The target was S-ribosylhomocysteine lyase from Deinococcus radiodurans.

Target sequence: MPDMANVESFDLDHTKVKAPYVRLAGVKTTPKGDQISKYDLRFLQPNQGAIDPAAIHTLEHLLAGYMRDHLEGVVDVSPMGCRTGMYMAVIGEPDEQGVMKAFEAALKDTAGHDQPIPGVSELECGNYRDHDLAAARQHARDVLDQGLKVQETILLER

Starting sequence of the 72-residue minibinder: SGREMLEELRERYRERMSDEQVDDVFRFMMDLFADEGEPYDEDDFDEDHEDAFEHFVELFEEDVEERRRRAS

The predicted pose of the binder on its target:
Amino acid sequence: MPDMANVESFDLDHTKVKAPYVRLAGVKTTPKGDQISKYDLRFLQPNQGAIDPAAIHTLEHLLAGYMRDHLEGVVDVSPMGCRTGMYMAVIGEPDEQGVMKAFEAALKDTAGHDQPIPGVSELECGNYRDHDLAAARQHARDVLDQGLKVQETILLER
Amino acid sequence: SGREMLEELRERYRERMSDEQVDDVFRFMMDLFADEGEPYDEDDFDEDHEDAFEHFVELFEEDVEERRRRAS
Repeated sequence: MPDMANVESFDLDHTKVKAPYVRLAGVKTTPKGDQISKYDLRFLQPNQGAIDPAAIHTLEHLLAGYMRDHLEGVVDVSPMGCRTGMYMAVIGEPDEQGVMKAFEAALKDTAGHDQPIPGVSELECGNYRDHDLAAARQHARDVLDQGLKVQETILLER
Repeated sequence: SGREMLEELRERYRERMSDEQVDDVFRFMMDLFADEGEPYDEDDFDEDHEDAFEHFVELFEEDVEERRRRAS
């Protein structure tokens, strides 16, 4: 039934997941009947820390491009408010394995990034000084070193 | 406020969409951006979301699966 529901992470049993992972967080249907799948791209174990604001801002800029290099139909990649991961919306049916492989590839690109951060200037960015490339690369490296998996949603029992 | 922003979007798009259709796109977009376990809140819509709104309008106007197949 998870493909028919907007699974709320509020109900997710965060004590039973193991970061890092890719998780299908929901599927929404447009009025024309097409699916958009939402993914939880989790970097850090929930409730055990957060990515610093500068680092996650840099990750957002890098992943905006690198995820699109490896996966078609990406609509958006945005930081979670808790800063332990990112949400990604993709046109199409759920494909967690494909998303995990694309995320691995994008993280390899991120970890090896040795150019200026895309879209960072006074003209392009409201907080152009709020970036940390070294930390962003390290977070990507840490995920790769730990290894990604696909995480099923484990709901709290009622 | 998010109420004021929604009214502005309705006016901006009135030549293309009914108020109901604009509301549907707005709700869909807010639900996608909602933090884990939070219902969407109209007051969380900000100017950064305005630039993305047109993209979602286009998703509602087209058959997304057919567009994706053509792009493949």

All structures and binding effects described here were predicted by computation, and none was measured experimentally.

The first trial made two conservative changes in the binder's loops, D35E and E62D. The starting design, which served as the initial baseline, could not be placed reliably on the target, so neither residue had assignable contacts. The predicted stability of the complex remained about the same, and the changes were dropped. The variant's placement was also uncertain.

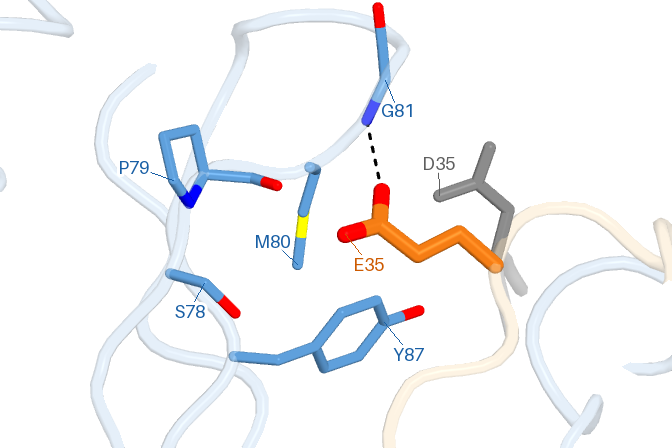
Binder change D35E near target M80, G81 and Y87, with the old side chain in gray, the new one in orange and target residues in blue. Throughout, dashed lines are the polar contacts of just the one model drawn; the text goes by what most predictions agree on, which may be fewer bonds.

The second trial introduced L32Q in helix 2 of the binder, where the leucine's partners were likewise undefined. It was predicted to destabilize the complex and was discarded. There was no dependable structure to interpret, although a polar amide may have been a poor substitute for a hydrophobic side chain.

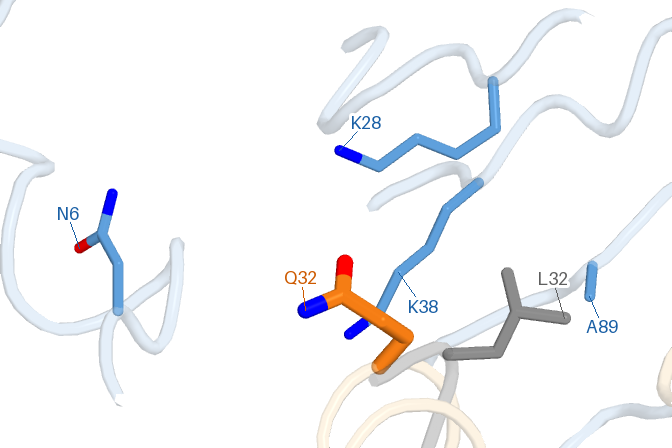
Binder change L32Q with target N6, K28, K38 and A89.

In the third trial, S1G removed the side chain of the binder's N-terminal serine, which had no established contacts. The prediction was essentially unchanged, and serine stayed. The binding mode remained unresolved.

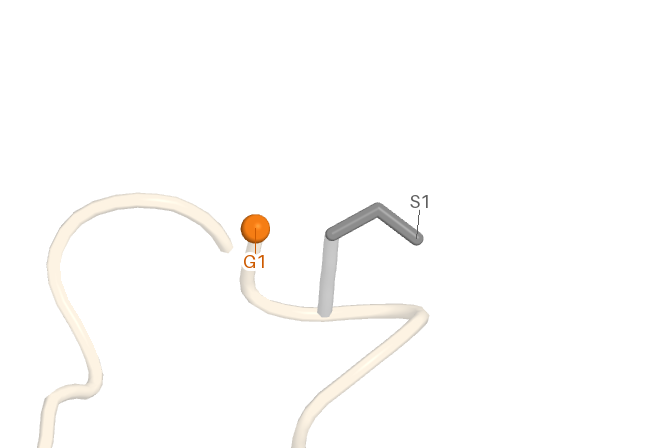
Binder change S1G, with no target residue near enough to draw.

The fourth trial combined H55I in helix 3 with the loop change E62D, again at binder positions without assignable partners. The pair was predicted to stabilize the complex greatly and became the baseline. The binder now adopted a defined position, with I55 resting against target V75 and D62 grazing target K32. Replacing a polar imidazole with a branched hydrocarbon plausibly supplied a better match for the valine. Because E62D had brought no gain alongside D35E, H55I seemed the likelier cause, but it was never tested alone.

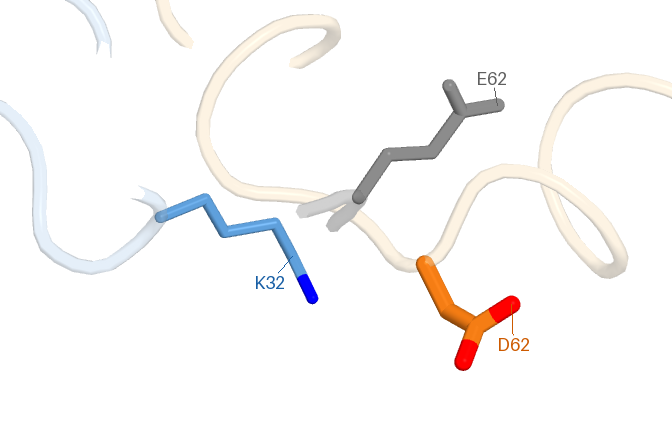
Binder change E62D beside target K32, with the old binder superimposed on the new pose.

The fifth trial paired F28H with A34N. Binder F28, in helix 2, had lain against target strand residues K28, T29, T30 and I36, while loop residue A34 had formed a backbone hydrogen bond to target K38. A large destabilization was predicted, and the baseline was retained. The variant could no longer be positioned with confidence. The smaller, more polar histidine may have failed to cover the surface beneath the phenyl ring, though asparagine could also have disturbed the loop.

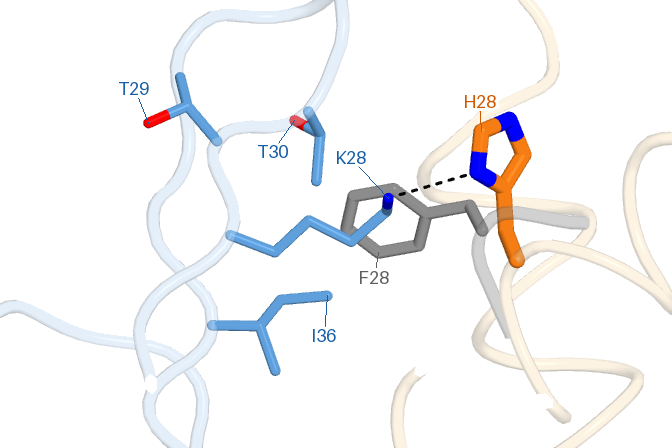
Binder change F28H against target K28, T29, T30 and I36.

The sixth trial made L32F and D51E. Binder L32 had nestled among target K28, I36, K38 and A89, with a backbone hydrogen bond to K38, whereas D51 in helix 3 had no persistent partner. These changes were predicted to destabilize the complex and were not kept. Once more, no reliable binding mode emerged. Together with L32Q, this suggested a site suited to both the size and the nonpolar character of leucine, although a contribution from D51E could not be excluded.

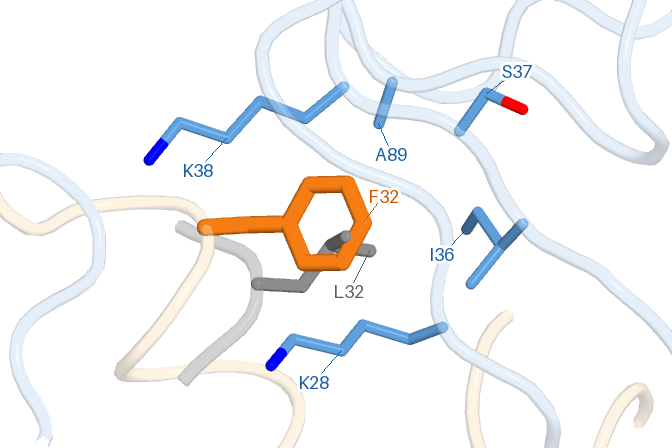
Binder change L32F among target K28, I36, K38 and A89.

In the seventh trial, R12E in helix 1 accompanied H49R in helix 3. Binder R12 had made no lasting contact, and H49 had only brushed target D76 and S78. The complex was predicted to be less stable, so both were discarded. R49 did form a salt bridge with target D76 and a hydrogen bond to S78, but the binder moved, separating its F28 from target T29 and costing its L32 the packing against target K38 and A89. The new polar interactions may not have repaid that loss.

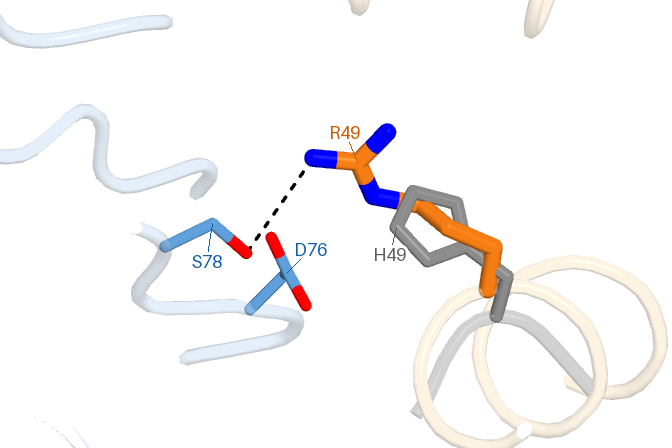
Binder change H49R with target D76 and S78.

The eighth trial introduced R27H and D35T. Binder R27, in helix 2, had not engaged the target consistently, while D35 had leaned on target Y87. This pair was predicted to destabilize the complex and was set aside. H27 found no partner, and T35 still met the tyrosine. In the shifted pose, however, packing was lost between binder L32 and target K38 and between binder F56 and target I36. Binder E36 gained a salt bridge to target R23 but also approached the like-charged target D11. The rearrangement may have been responsible, though it could not be traced to either change.

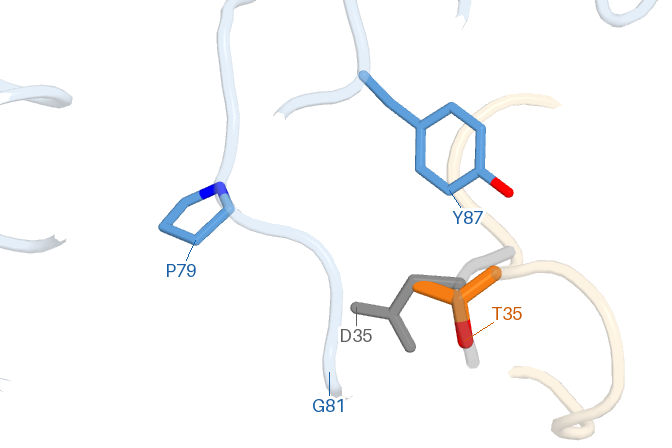
Binder change D35T near target P79, G81 and Y87.

The ninth trial brought together D31Y and A34R. Binder D31, in helix 2, had made glancing contact with target N6 and K28, and A34 had bonded through its backbone to target K38. Predicted stability fell, leaving the baseline in place. Y31 packed against target M4, V7 and S9 and hydrogen-bonded to S9 and the E8 backbone, while R34 preserved the bond to target K38. Yet the binder shifted, drawing its F28 off target T29 and T30 and its L32 off target K28. Contacts near the target's N-terminus were apparently a poor exchange for packing on the strand.

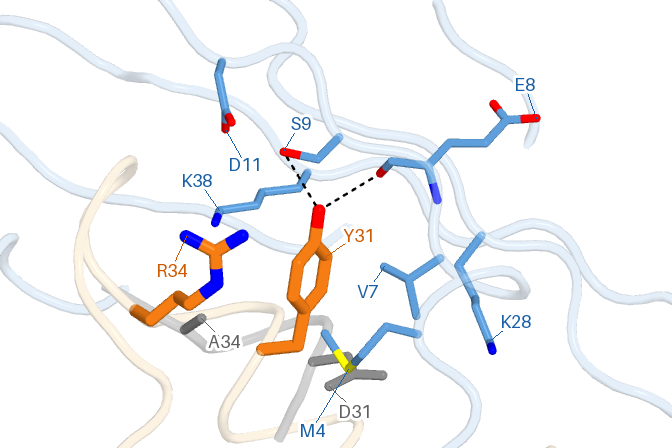
Binder changes D31Y and A34R with target M4, V7, E8, S9, K28 and K38.

The tenth trial combined E36D and F56V. Binder loop residue E36 had touched target S9 and hydrogen-bonded to H14, and F56 in helix 3 had covered target I36 and V75. The net predicted effect was negligible, and the pair was not adopted. As the pose adjusted, D36 formed a salt bridge with target R23 and hydrogen bonds to Y87, but lay close to the negatively charged target D40. V56 only skimmed the phenylalanine's former partners. Gains and losses may have roughly cancelled.

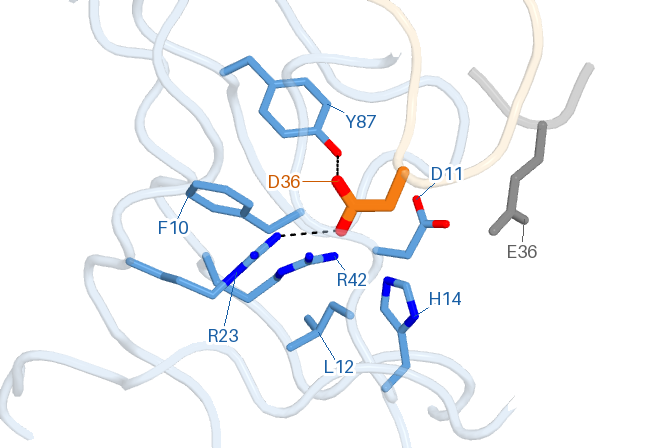
Binder change E36D near target D11, H14, R23 and Y87, with the old binder overlaid on the new pose.

The eleventh trial made Y40F and V57F. Binder loop residue Y40 had packed against target P53 and H57 and hydrogen-bonded to D130, whereas binder V57 in helix 3 had no regular contact. The changes were predicted to destabilize the complex and were rejected. Neither phenylalanine engaged the target steadily, and the repositioned binder lost the packing of its L32 on target K38. Removal of the tyrosine hydroxyl offered one explanation, and added bulk in helix 3 another.

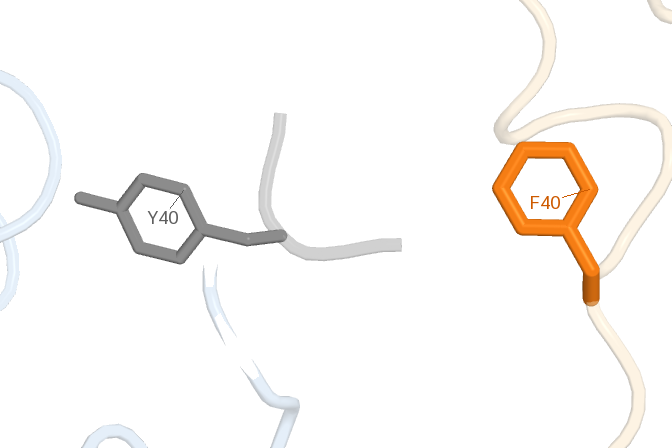
Binder change Y40F, with the old binder placed on the new pose and no target residue within drawing distance.

The twelfth trial tested F56V alone, replacing the binder ring that had rested on target I36 and V75. It was predicted to stabilize the complex slightly and entered the baseline. Valine made only marginal contact with those residues, but in the altered pose binder F33 reached target S78 and Y87, and binder E36 formed a salt bridge with target R23. The smaller side chain perhaps let the binder settle differently, even though packing of its L32 on target K38 and its D35 on target Y87 was lost. By comparison, E36D appeared to have offset this small benefit in the tenth trial.

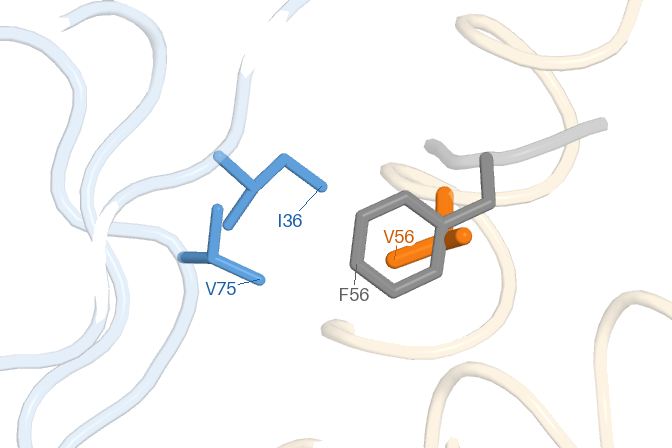
Binder change F56V beside target I36 and V75.

In the thirteenth trial, E8R was joined to D35E. Binder E8, in helix 1, had no sustained contact, while D35 by now hydrogen-bonded to the backbone of target G81 and C82. The complex was predicted to become more stable, and both changes were carried forward. E35 kept the bond to target G81 and packed against Y87, while R8 remained unengaged. Binder L59 gained contact with target T30, although binder F33 withdrew from target S78, Y87 and A89. The longer glutamate may have spanned its two partners more easily. However, D35E had given no benefit in the first trial, before the pose was defined, and an indirect effect of E8R remained possible.

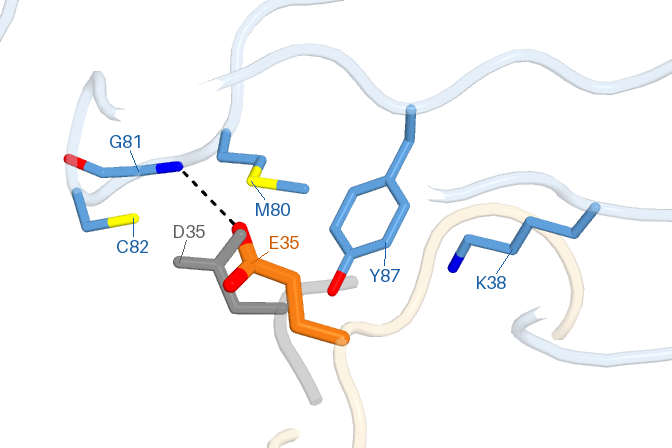
Binder change D35E with target K38, M80, G81, C82 and Y87.

The fourteenth trial introduced I55P and D63E. Binder I55 had sat against target V75, and loop residue D63 had lacked a consistent partner. Destabilization was predicted, and neither change was retained. P55 made just a light contact with target I91, E63 made no steady one, and binder E35 lost its packing on target Y87. Proline lacks the amide hydrogen needed for helical hydrogen bonding, so it may have distorted helix 3 as well as giving up the valine contact.

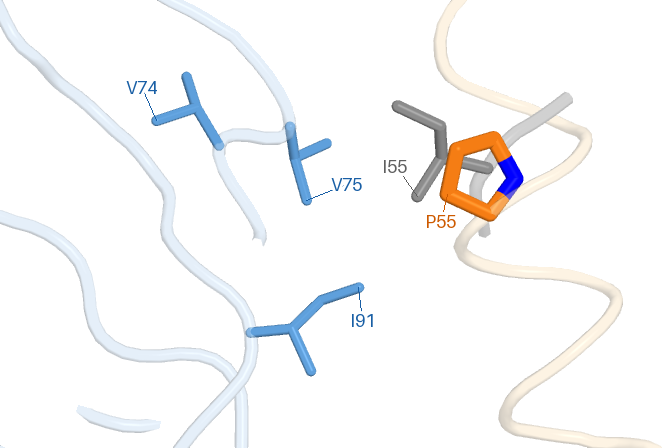
Binder change I55P near target V74, V75 and I91.

The fifteenth trial repeated S1G, now in a baseline whose terminal serine could be seen to have no stable target contact. Predicted stability hardly moved, and the baseline stood. Glycine was equally uninvolved, and the contacts that appeared elsewhere brought no evident advantage.

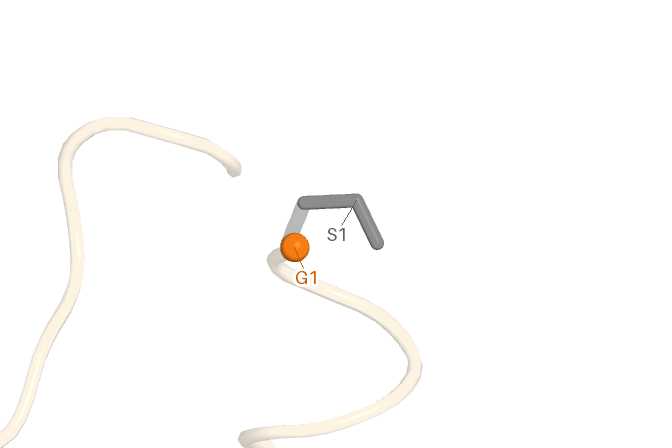
Binder change S1G, with no target residue close enough to be shown.

The sixteenth trial made R67Q in helix 4, where the binder's arginine had formed a salt bridge with target D34. The change was predicted neither to stabilize nor to destabilize the complex appreciably, and arginine was kept. Q67 lightly touched target I91, which binder L59 no longer packed against, while binder F60 and E61 gained backbone hydrogen bonds to target K32. Either these bonds compensated, or the salt bridge had contributed little.

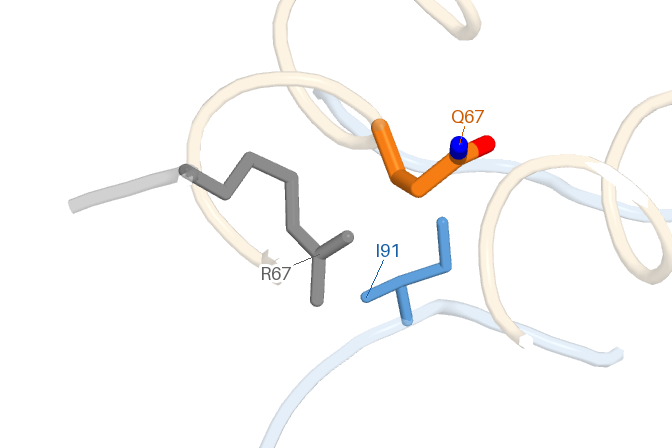
Binder change R67Q beside target I91, with the old binder aligned to the new pose.

The best design was therefore that of the thirteenth trial, carrying E8R, D35E, H55I, F56V and E62D. It was predicted to form a far more stable complex than the starting design, and its interface was modelled with moderate confidence.

Final sequence: SGREMLERLRERYRERMSDEQVDDVFRFMMDLFAEEGEPYDEDDFDEDHEDAFEIVVELFEDDVEERRRRAS

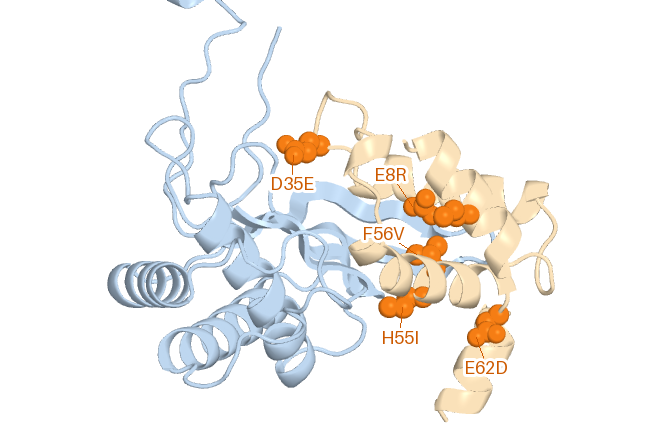
The whole final complex, with the target in pale blue, the binder in pale orange and side chains that differ from the start as orange spheres.

Overall, the predictions favored a binder that laid well-fitted hydrophobic side chains across the target's strands. In helix 2, this meant an aromatic F28 over target K28, T29, T30 and I36, and an aliphatic L32 against target K28, I36 and A89. In helix 3, I55 and A52 met target V75, while L59 and F60, which were never varied, extended the packing around target T30. At binder position 56, valine was slightly preferred to phenylalanine. Polar contacts completed the modelled interface: the backbones of binder L32 and A34 bonded to target K38, binder E35 linked target G81 and Y87, and binder D31 and R67 formed salt bridges with target K28 and D34, respectively, the latter apparently dispensable. The predictions disfavored variants with histidine at binder position 28, glutamine or phenylalanine at 32, or histidine or proline at 55, although most of these were assessed alongside a second change. They also weighed against gaining contacts elsewhere at the expense of the strand packing shared by binder F28 and L32.